# Antibody Fv design against a cohesin domain-containing protein

The target was a cohesin domain-containing protein from Microbacteriaceae.

Target sequence: MYGVPVDIDLSFLLDRRLESVSFGQFQLQLRFDERVRLSIESVYRIDKAGSVLVYDETPAGAADVVALLSMNVTNAYRLSKDAIRIEFGDSRALEAVDDSVQYESFQIWNGDAIIVV

Starting Fv, numbered sequentially along each chain: VH: QVQLQQSGPGLVKPSQTLSLTCGISGDSITNRLNFWNWLRQSPSRGLEWLGRTRGVGPEGNDYAVSMKSRITINPDTSRNQFSLQLNSVTPEDTAVYYCARITLGGRGAAIGAFDVWGRGTLVTVSS VL: QSVLTQPPSASGTPGQRVTISCSGSSSNIGKVPVNWYQQVPGKPPKLLIYYNSLRPSGVSDRFSGSKSGTSASLAISGLQSEDEADYYCEAFDQSLDARVFGGGTKLTVL

A model of the two together, with the target as the first chain:
Amino acid sequence: MYGVPVDIDLSFLLDRRLESVSFGQFQLQLRFDERVRLSIESVYRIDKAGSVLVYDETPAGAADVVALLSMNVTNAYRLSKDAIRIEFGDSRALEAVDDSVQYESFQIWNGDAIIVV
Amino acid sequence: QVQLQQSGPGLVKPSQTLSLTCGISGDSITNRLNFWNWLRQSPSRGLEWLGRTRGVGPEGNDYAVSMKSRITINPDTSRNQFSLQLNSVTPEDTAVYYCARITLGGRGAAIGAFDVWGRGTLVTVSS
Amino acid sequence: QSVLTQPPSASGTPGQRVTISCSGSSSNIGKVPVNWYQQVPGKPPKLLIYYNSLRPSGVSDRFSGSKSGTSASLAISGLQSEDEADYYCEAFDQSLDARVFGGGTKLTVL
């Protein structure tokens, strides 16, 4: 399986609030609900009203990710085979990037369901 | 600075295979953030994306649906280059062919856009 | 016919501001960043704008990009004779799972 699935459905993220973030050396975890999470092991991007910052080391973007806390998801969708986009209020967004064919780049939990990319 | 050097013949007869090569300097073909693309441009079709490789084998390759049956893009890591082969050409395949890079990330990079282009190679398909 | 629609031509006089439109759909411009390229005859396209509105290093701030809904716009302020070129918009299309280009706009500087 390669890339973000064409039929991925991220609508379960709509209107959820970002409740917590966790940073490990190799993993960023965003929790929207006790059962709804996004885990990123690779590149992510933060869009701040059109100014895009790219982070290829998980802790490097911590300030920008923390700034999303308490914001609600206003849209979430497949950008391309290579990325998903999650939009928040205040014209901010986070993009998780699939930058490997050999390793998982990010995973999304919706209760017991998991999408692995 | 990344540069792309194209080479290959400019004249191909109908039903034959078009073959072009793109050499990369200033970057590695195996850079995991980059895709190495082939495109073409003709008066009738304009600019057209043909396919890409990640440089690490066939699983990293993607081709335009219209081209899948005829196209192969081959990375060559030892020479830091990638090739285009287009089988069974017709005069409709006459175009200027370009190789180009897209990057998904990196500090200061023009993400998600064709930021580096080869100079182009006019390929004419004619009897 | 191009998936992204651009006017085939545009013109202006030196010093003017010119805009070039790019019309797409919800499967491309409506969700995906738009890129813009300048092409001088005989040369490959050159990236002008990426990610809707960002300029790569070395591109004049006279070039600006924006998008609204499913449409994008390239603006060139302080028009100069060297801006005479073809201009293309580009985006990933989610339905085609491919990158698509507009048909191009030939800009003439009068």
């Amino acid at each position: 399986m390669y890339g973000v699935p064409v039929d991925i459905d991220l609508s379960f993220l709509l209107d959820r609030r970002l409740e917590s973030v966790s940073f490990g050396q190799f993993q960023l975890q965003l929790r929207f609900d006790e059962r709804v999470r996004l885990s990123i092991e690779s590149v992510y991007r933060i869009d701040k009203a059109g100014s895009v910052l790219v982070y290829d080391e998980t802790p490097a973007g911590a300030a920008d990710v923390v700034a999303l806390l308490s914001m609600n998801v206003t849209n979430a969708y497949r950008l391309s085979k290579d990325a998903i986009r999650i939009e928040f209020g205040d014209s901010r967004a986070l993009e998780a990037v699939d930058d490997s064919v050999q390793y998982e780049s990010f995973q999304i939990w919706n209760g017991d369901a998991i999408i692995v990319v | 600075q990344v540069q792309l050097q194209q080479s290959g013949p400019g004249l191909v007869k109908p039903s034959q295979t078009l073959s072009l090569t793109c050499g990369i300097s200033g970057d590695s073909i195996t850079n995991r953030l980059n895709f190495w693309n082939w495109l073409r441009q003709s008066p009738s079709r304009g600019l057209e994306w043909l396919g890409r490789t990640r440089g690490v084998g066939p699983e990293g390759n993607d081709y335009a649906v219209s081209m899948k049956s005829r196209i192969t893009i081959n990375p060559d890591t030892s020479r830091n280059q990638f090739s285009l082969q287009l089988n069974s050409v017709t005069p409709e395949d006459t175009a200027v062919y370009y190789c180009a890079r897209i990057t998904l990330g990196g500090r200061g990079a023009a993400i998600g856009a064709f930021d580096v282009w080869g100079r182009g190679t006019l390929v004419t398909v004619s009897s | 016919q191009s998936v992204l629609t651009q006017p085939p031509s545009a013109s202006g006089t030196p010093g003017q501001r010119v805009t070039i439109s790019c019309s797409g759909s919800s499967s491309n411009i409506g969700k995906v960043p738009v890129n813009w390229y300048q092409q001088v005859p005989g040369k490959p396209p050159k990236l002008l704008i990426y990610y809707n509105s960002l300029r790569p290093s070395g591109v004049s701030d006279r070039f600006s990009g924006s998008k609204s809904g499913t449409s994008a716009s390239l603006a060139i302020s302080g028009l100069q004779s060297e801006d005479e070129a073809d201009y293309y918009c580009e985006a990933f299309d989610q339905s085609l799972d491919a990158r698509v280009f507009g048909g191009g706009t030939k800009l003439t500087v009068l």

The structures and binding effects described here were all computed, and none was measured.

## Heavy L104->P/light Y51->S

There was reason to expect that heavy L104->P/light Y51->S would make binding much weaker. Heavy L104, in CDR-H3, had packed against target D82 and V97 and made a backbone hydrogen bond to target R45. Light Y51, in CDR-L2, had rested against target D47, V52 and E95, with hydrogen bonds to R85 and E95.

The candidate could not be placed reliably on the target. Proline constrains the backbone and lacks an amide hydrogen, while serine has little of tyrosine's reach, so either change could have been responsible. The starting design remained the running best.

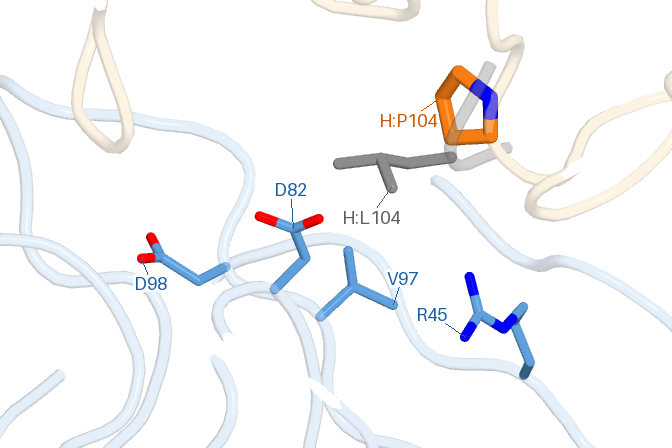
Heavy L104->P is laid onto the earlier pose near target R45, D82, V97 and D98, with the old side chain gray, the new one orange and target residues blue. Dashes in these pictures mark polar contacts in a single prediction; a bond that most other predictions lack is treated as absent in the text.

## Heavy F35->Y/heavy R54->S/light Y51->F

For heavy F35->Y/heavy R54->S/light Y51->F, the prediction was that binding deteriorated sharply. Heavy R54, in CDR-H2, had formed a salt bridge with target D82 and hydrogen bonds to the backbone of target D98 and D99. Serine traded these for contact with target S100. Without its hydroxyl, light F51 only grazed target D47, R85 and E95.

In CDR-H1, heavy Y35 kept the contact with target D82 and added S100, while heavy R32 picked up target S100 and V101. These gains apparently could not make up for the lost polar interactions, and the candidate was dropped.

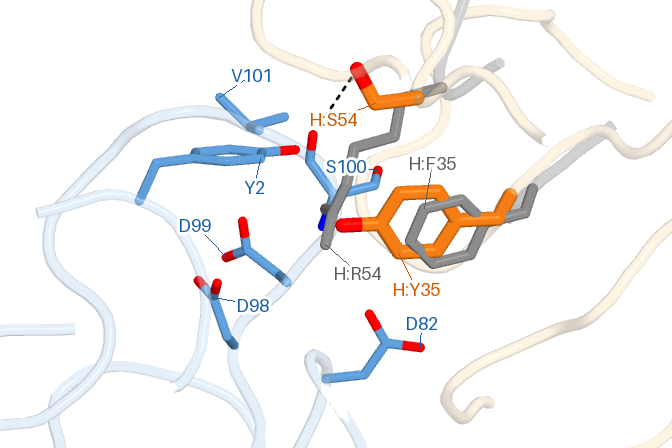
Heavy R54->S and heavy F35->Y are shown with target Y2, D82 and D98 to V101.

## Light Y51->I

With light Y51->I introduced alone, binding was predicted to weaken greatly. No dependable pose emerged, so the new contacts could not be read. Isoleucine is hydrophobic but offers neither a flat ring nor a hydroxyl, and I inferred that the largely charged patch of target D47, R85 and E95 favored that combination. The running best kept its tyrosine.

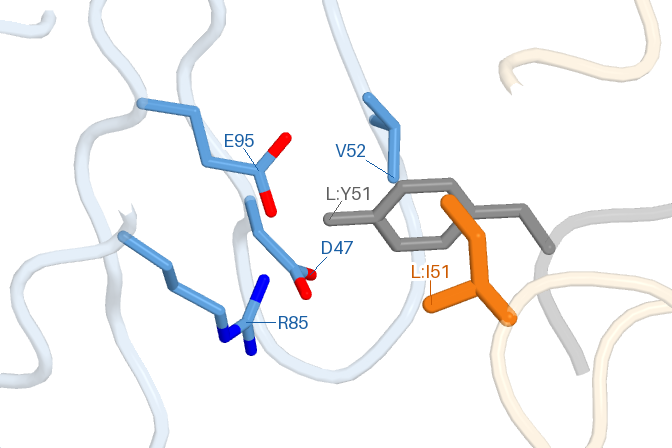
Light Y51->I is shown with target D47, V52, R85 and E95.

## Light F92->Y

There were grounds to expect that light F92->Y would make binding stronger. This CDR-L3 ring still lay against target S80, and its new hydroxyl came with a hydrogen bond to target R78. Adding a polar group while preserving the packing plausibly suited this polar stretch of the target. The candidate became the running best.

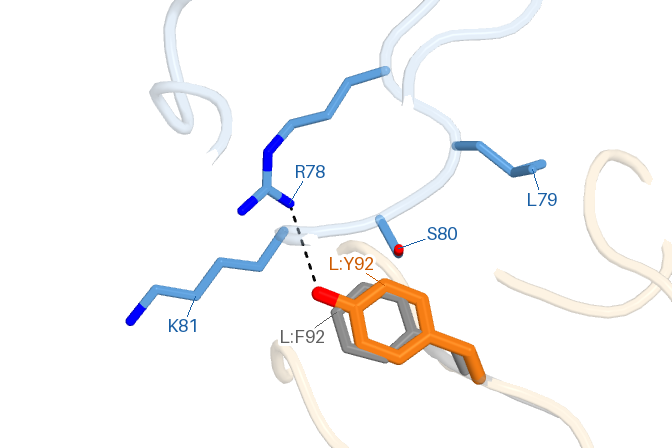
Light F92->Y is shown beside target R78, L79, S80 and K81.

## Heavy I111->F/light Q94->N

The takeaway for heavy I111->F/light Q94->N was that predicted binding improved. Heavy F111, in CDR-H3, met the same target residues as isoleucine had, R45, V52 and V54, but its broad ring may have covered the valines and the arginine's aliphatic stem more fully.

In CDR-L3, light Q94 had hydrogen-bonded to the backbone of target R78 and L79. The shorter asparagine kept the L79 bond and also bonded to R78, while light Y92 lost its own bond to that arginine. The two contributions could not be separated, and both changes were carried forward.

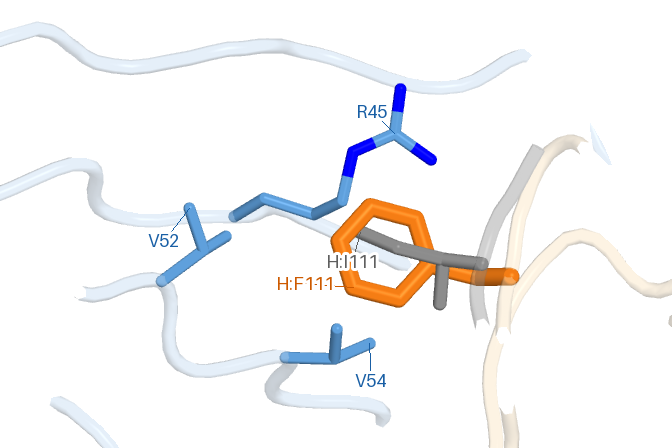
Heavy I111->F is shown against target R45, V52 and V54.

## Heavy F35->I/heavy G112->D/light K31->R

Once heavy F35->I/heavy G112->D/light K31->R was introduced, binding was expected to improve. Heavy G112, in CDR-H3, had made no stable contact, whereas aspartate formed a salt bridge with target R45, right beside heavy F111. Light R31, in CDR-L1, reproduced lysine's packing and backbone hydrogen bond with target Y77.

Heavy I35 largely withdrew from target D82, and heavy R54 lost its hold on target D99, against which heavy L33 now packed. The new salt bridge was the likeliest source of the gain, though it was not tested alone. All three changes entered the running best.

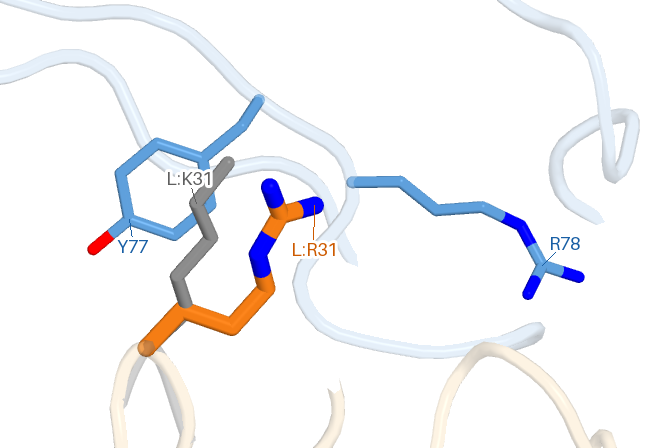
Light K31->R is shown next to target Y77 and R78.

## Light R31->N

Light R31->N could be expected to make binding neither stronger nor weaker. Asparagine still leaned on target Y77, although the backbone hydrogen bond disappeared. Neither that bond nor a positive charge seemed essential here, and the running best was unchanged.

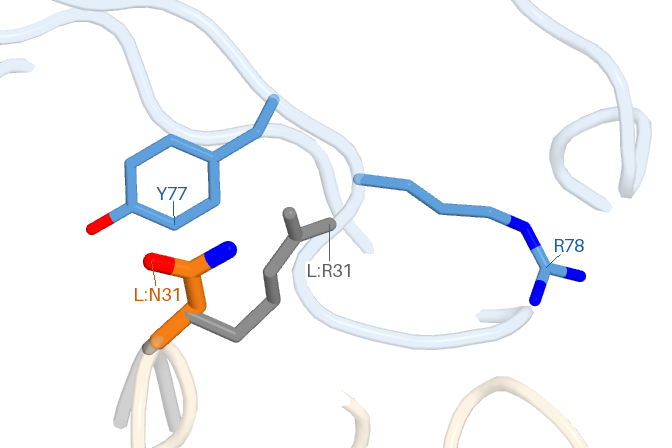
Light R31->N is shown with target Y77 and R78.

## Heavy R107->I/heavy F111->G

For heavy R107->I/heavy F111->G, the computed result was that binding deteriorated. Heavy position 107, in CDR-H3, had no lasting target contact with either side chain. Glycine at heavy 111, however, gave up all the packing on target R45, V52 and V54, and light Y51 lost a hydrogen bond it had by then formed with target D47. Uncovering that patch probably explained the decline, although an indirect effect of heavy I107 remained possible. Neither change was kept.

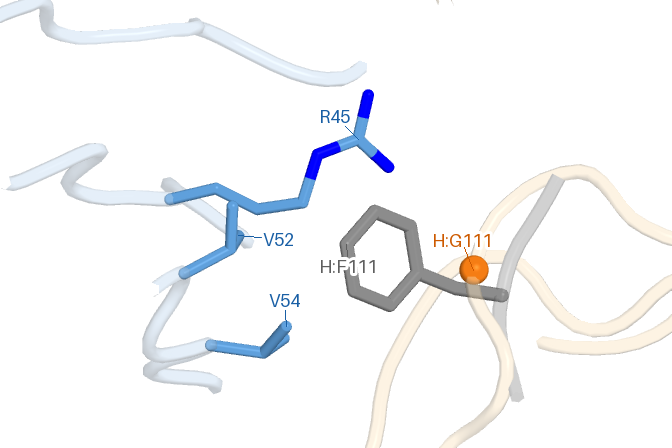
Heavy F111->G is shown opposite target R45, V52 and V54.

## Light R31->K

With light R31->K introduced, binding was predicted to stay about the same. Lysine, the original residue, made the same packing contact and backbone hydrogen bond with target Y77. This reversion suggested that the earlier three-way gain had come from the heavy-chain changes. The running best retained arginine.

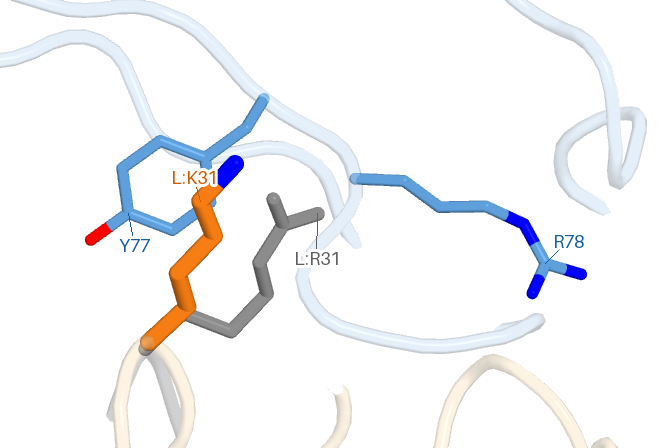
Light R31->K is shown alongside target Y77 and R78.

## Heavy R54->F/light D97->W

There was reason to expect far weaker binding from heavy R54->F/light D97->W. Heavy F54 packed against target D99 and V101, but could not reproduce arginine's salt bridge to D82 or its hydrogen bond to the D98 backbone. In CDR-L3, light W97 exchanged a salt bridge with target R78 for packing on target V6.

Like charges also came close, heavy R52 to target K81 and heavy D112 to target D82. Aromatic bulk appeared to be a poor substitute for the two charge pairs, though their shares of the loss were unresolved. The candidate was set aside.

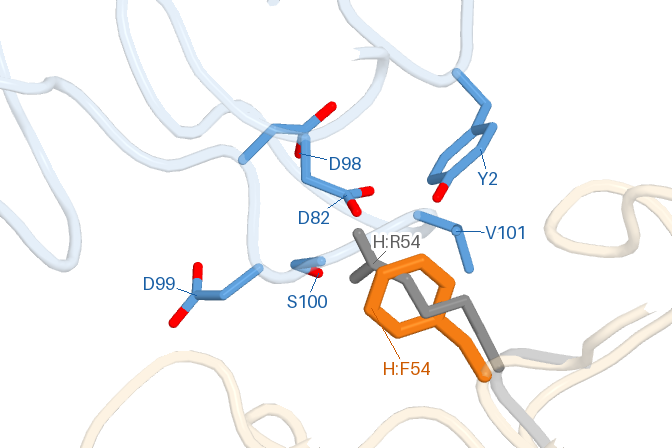
Heavy R54->F is shown among target Y2, D82 and D98 to V101.

## Heavy R32->I/heavy F111->I/light N94->P

The modelled outcome for heavy R32->I/heavy F111->I/light N94->P was that binding deteriorated severely. Heavy I32 lost arginine's salt bridge to target D99 and scarcely reached that residue. Heavy I111 now met only target R45, although isoleucine had also reached V52 and V54 in the starting design. Light P94 lost the hydrogen bonds to target R78 and L79.

Light Y92 picked up both of those target residues, but light Y51 lost target D47. With several sites disturbed at once, no single change could be blamed. The running best stood.

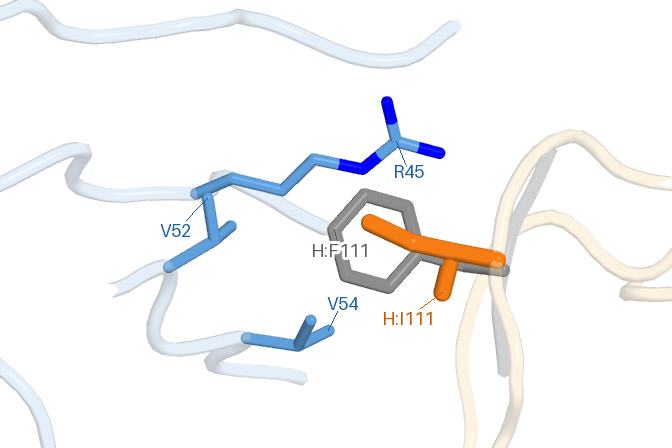
Heavy F111->I is shown facing target R45, V52 and V54.

## Heavy R52->Y/heavy V56->E

If heavy R52->Y/heavy V56->E was introduced, binding was expected to weaken. In CDR-H2, heavy R52 had supplied a second salt bridge to target D82 and a hydrogen bond to target Y2, whereas tyrosine merely brushed target K81 and D82. Heavy V56 had packed on target V101, but glutamate hardly engaged it, and heavy E59 lost that contact too. The pair removed a charge partner and put an acid beside a hydrophobic side chain, either of which might have been costly. Both changes were discarded.

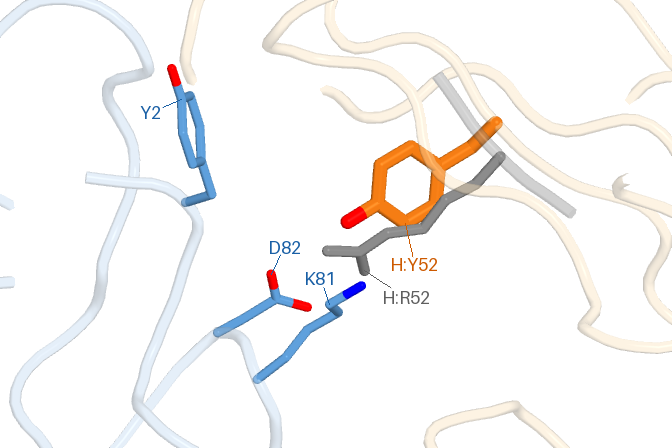
Heavy R52->Y is shown near target Y2, K81 and D82.

## Heavy R54->T/heavy G60->W/light N94->S

There were grounds to expect that heavy R54->T/heavy G60->W/light N94->S would make binding weaker. Heavy T54 touched only target S100, leaving D82 and the D98 backbone without their arginine partner. Light S94 was apparently too short to keep asparagine's hydrogen bonds.

Heavy W60, in CDR-H2, packed against target Y2, which glycine had only skimmed, and light Y92 bonded to target R78 again. These contacts may have softened the loss, but the candidate did not replace the running best.

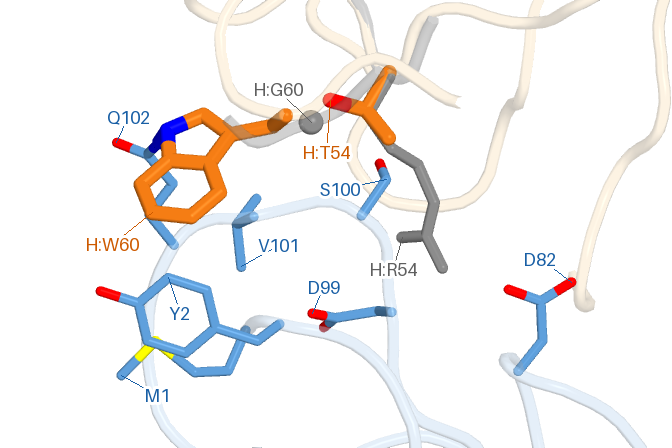
Heavy R54->T and heavy G60->W are shown with target M1, Y2, D82 and D99 to Q102.

## Light Y92->H/light N94->G

The takeaway for light Y92->H/light N94->G was a predicted deterioration in binding. Light Y92 had been packing on target S80 and hydrogen-bonding to the K81 backbone. Histidine kept the packing but bonded to the L79 backbone instead. Light G94 lost its hold on target R78 and L79, and may also have loosened CDR-L3. Meanwhile, light R31 stopped packing on target Y77, and heavy D112 approached the like-charged target D82. The losses seemed to outweigh the new bonding, and neither change was kept.

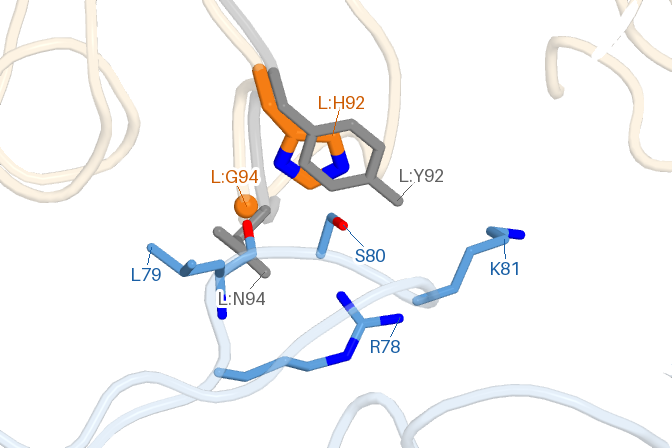
Light Y92->H and light N94->G are shown along target R78, L79, S80 and K81.

## The final design

The best design overall carried heavy F35->I/heavy I111->F/heavy G112->D/light K31->R/light F92->Y/light Q94->N. Its interface was modelled with confidence, and it was predicted to bind far better than the starting Fv.

Final sequence: VH: QVQLQQSGPGLVKPSQTLSLTCGISGDSITNRLNIWNWLRQSPSRGLEWLGRTRGVGPEGNDYAVSMKSRITINPDTSRNQFSLQLNSVTPEDTAVYYCARITLGGRGAAFDAFDVWGRGTLVTVSS VL: QSVLTQPPSASGTPGQRVTISCSGSSSNIGRVPVNWYQQVPGKPPKLLIYYNSLRPSGVSDRFSGSKSGTSASLAISGLQSEDEADYYCEAYDNSLDARVFGGGTKLTVL

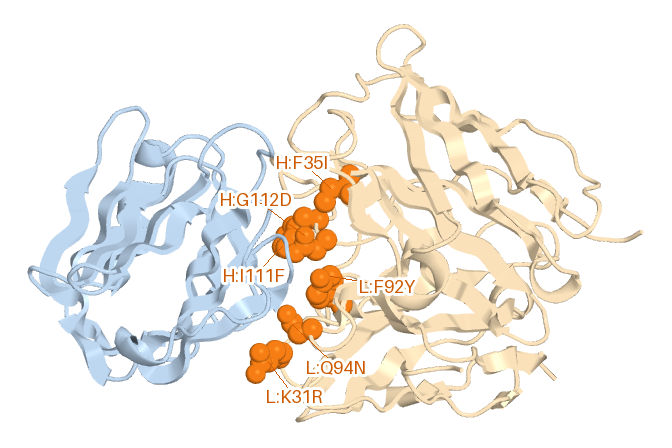
The whole final complex is shown with the target pale blue, the binder pale orange and side chains that differ from the start as orange spheres.

## What this target wants from a binder

The predictions favored matched charges, with arginines at heavy 32, 52 and 54 facing target D99 and D82, and aspartates at heavy 62, heavy 112 and light 97 facing target K81, R45 and R78, respectively. They also favored leucine at heavy 104 against target D82 and V97, and phenylalanine at heavy 111 over target R45, V52 and V54. Most of these preferences were inferred from contacts and combined changes.

The best-isolated preferences were for two tyrosines, light Y51 at target D47, R85 and E95, and light Y92 at target S80. Beside the latter, light 94 appeared to suit an amide that could reach target R78 and L79. Light 31 was permissive, accepting lysine, arginine or asparagine.

The predictions argued against replacing light Y51, trading salt bridges for neutral side chains, stripping the side chain from heavy 111, or putting proline at heavy 104 or proline, serine or glycine at light 94.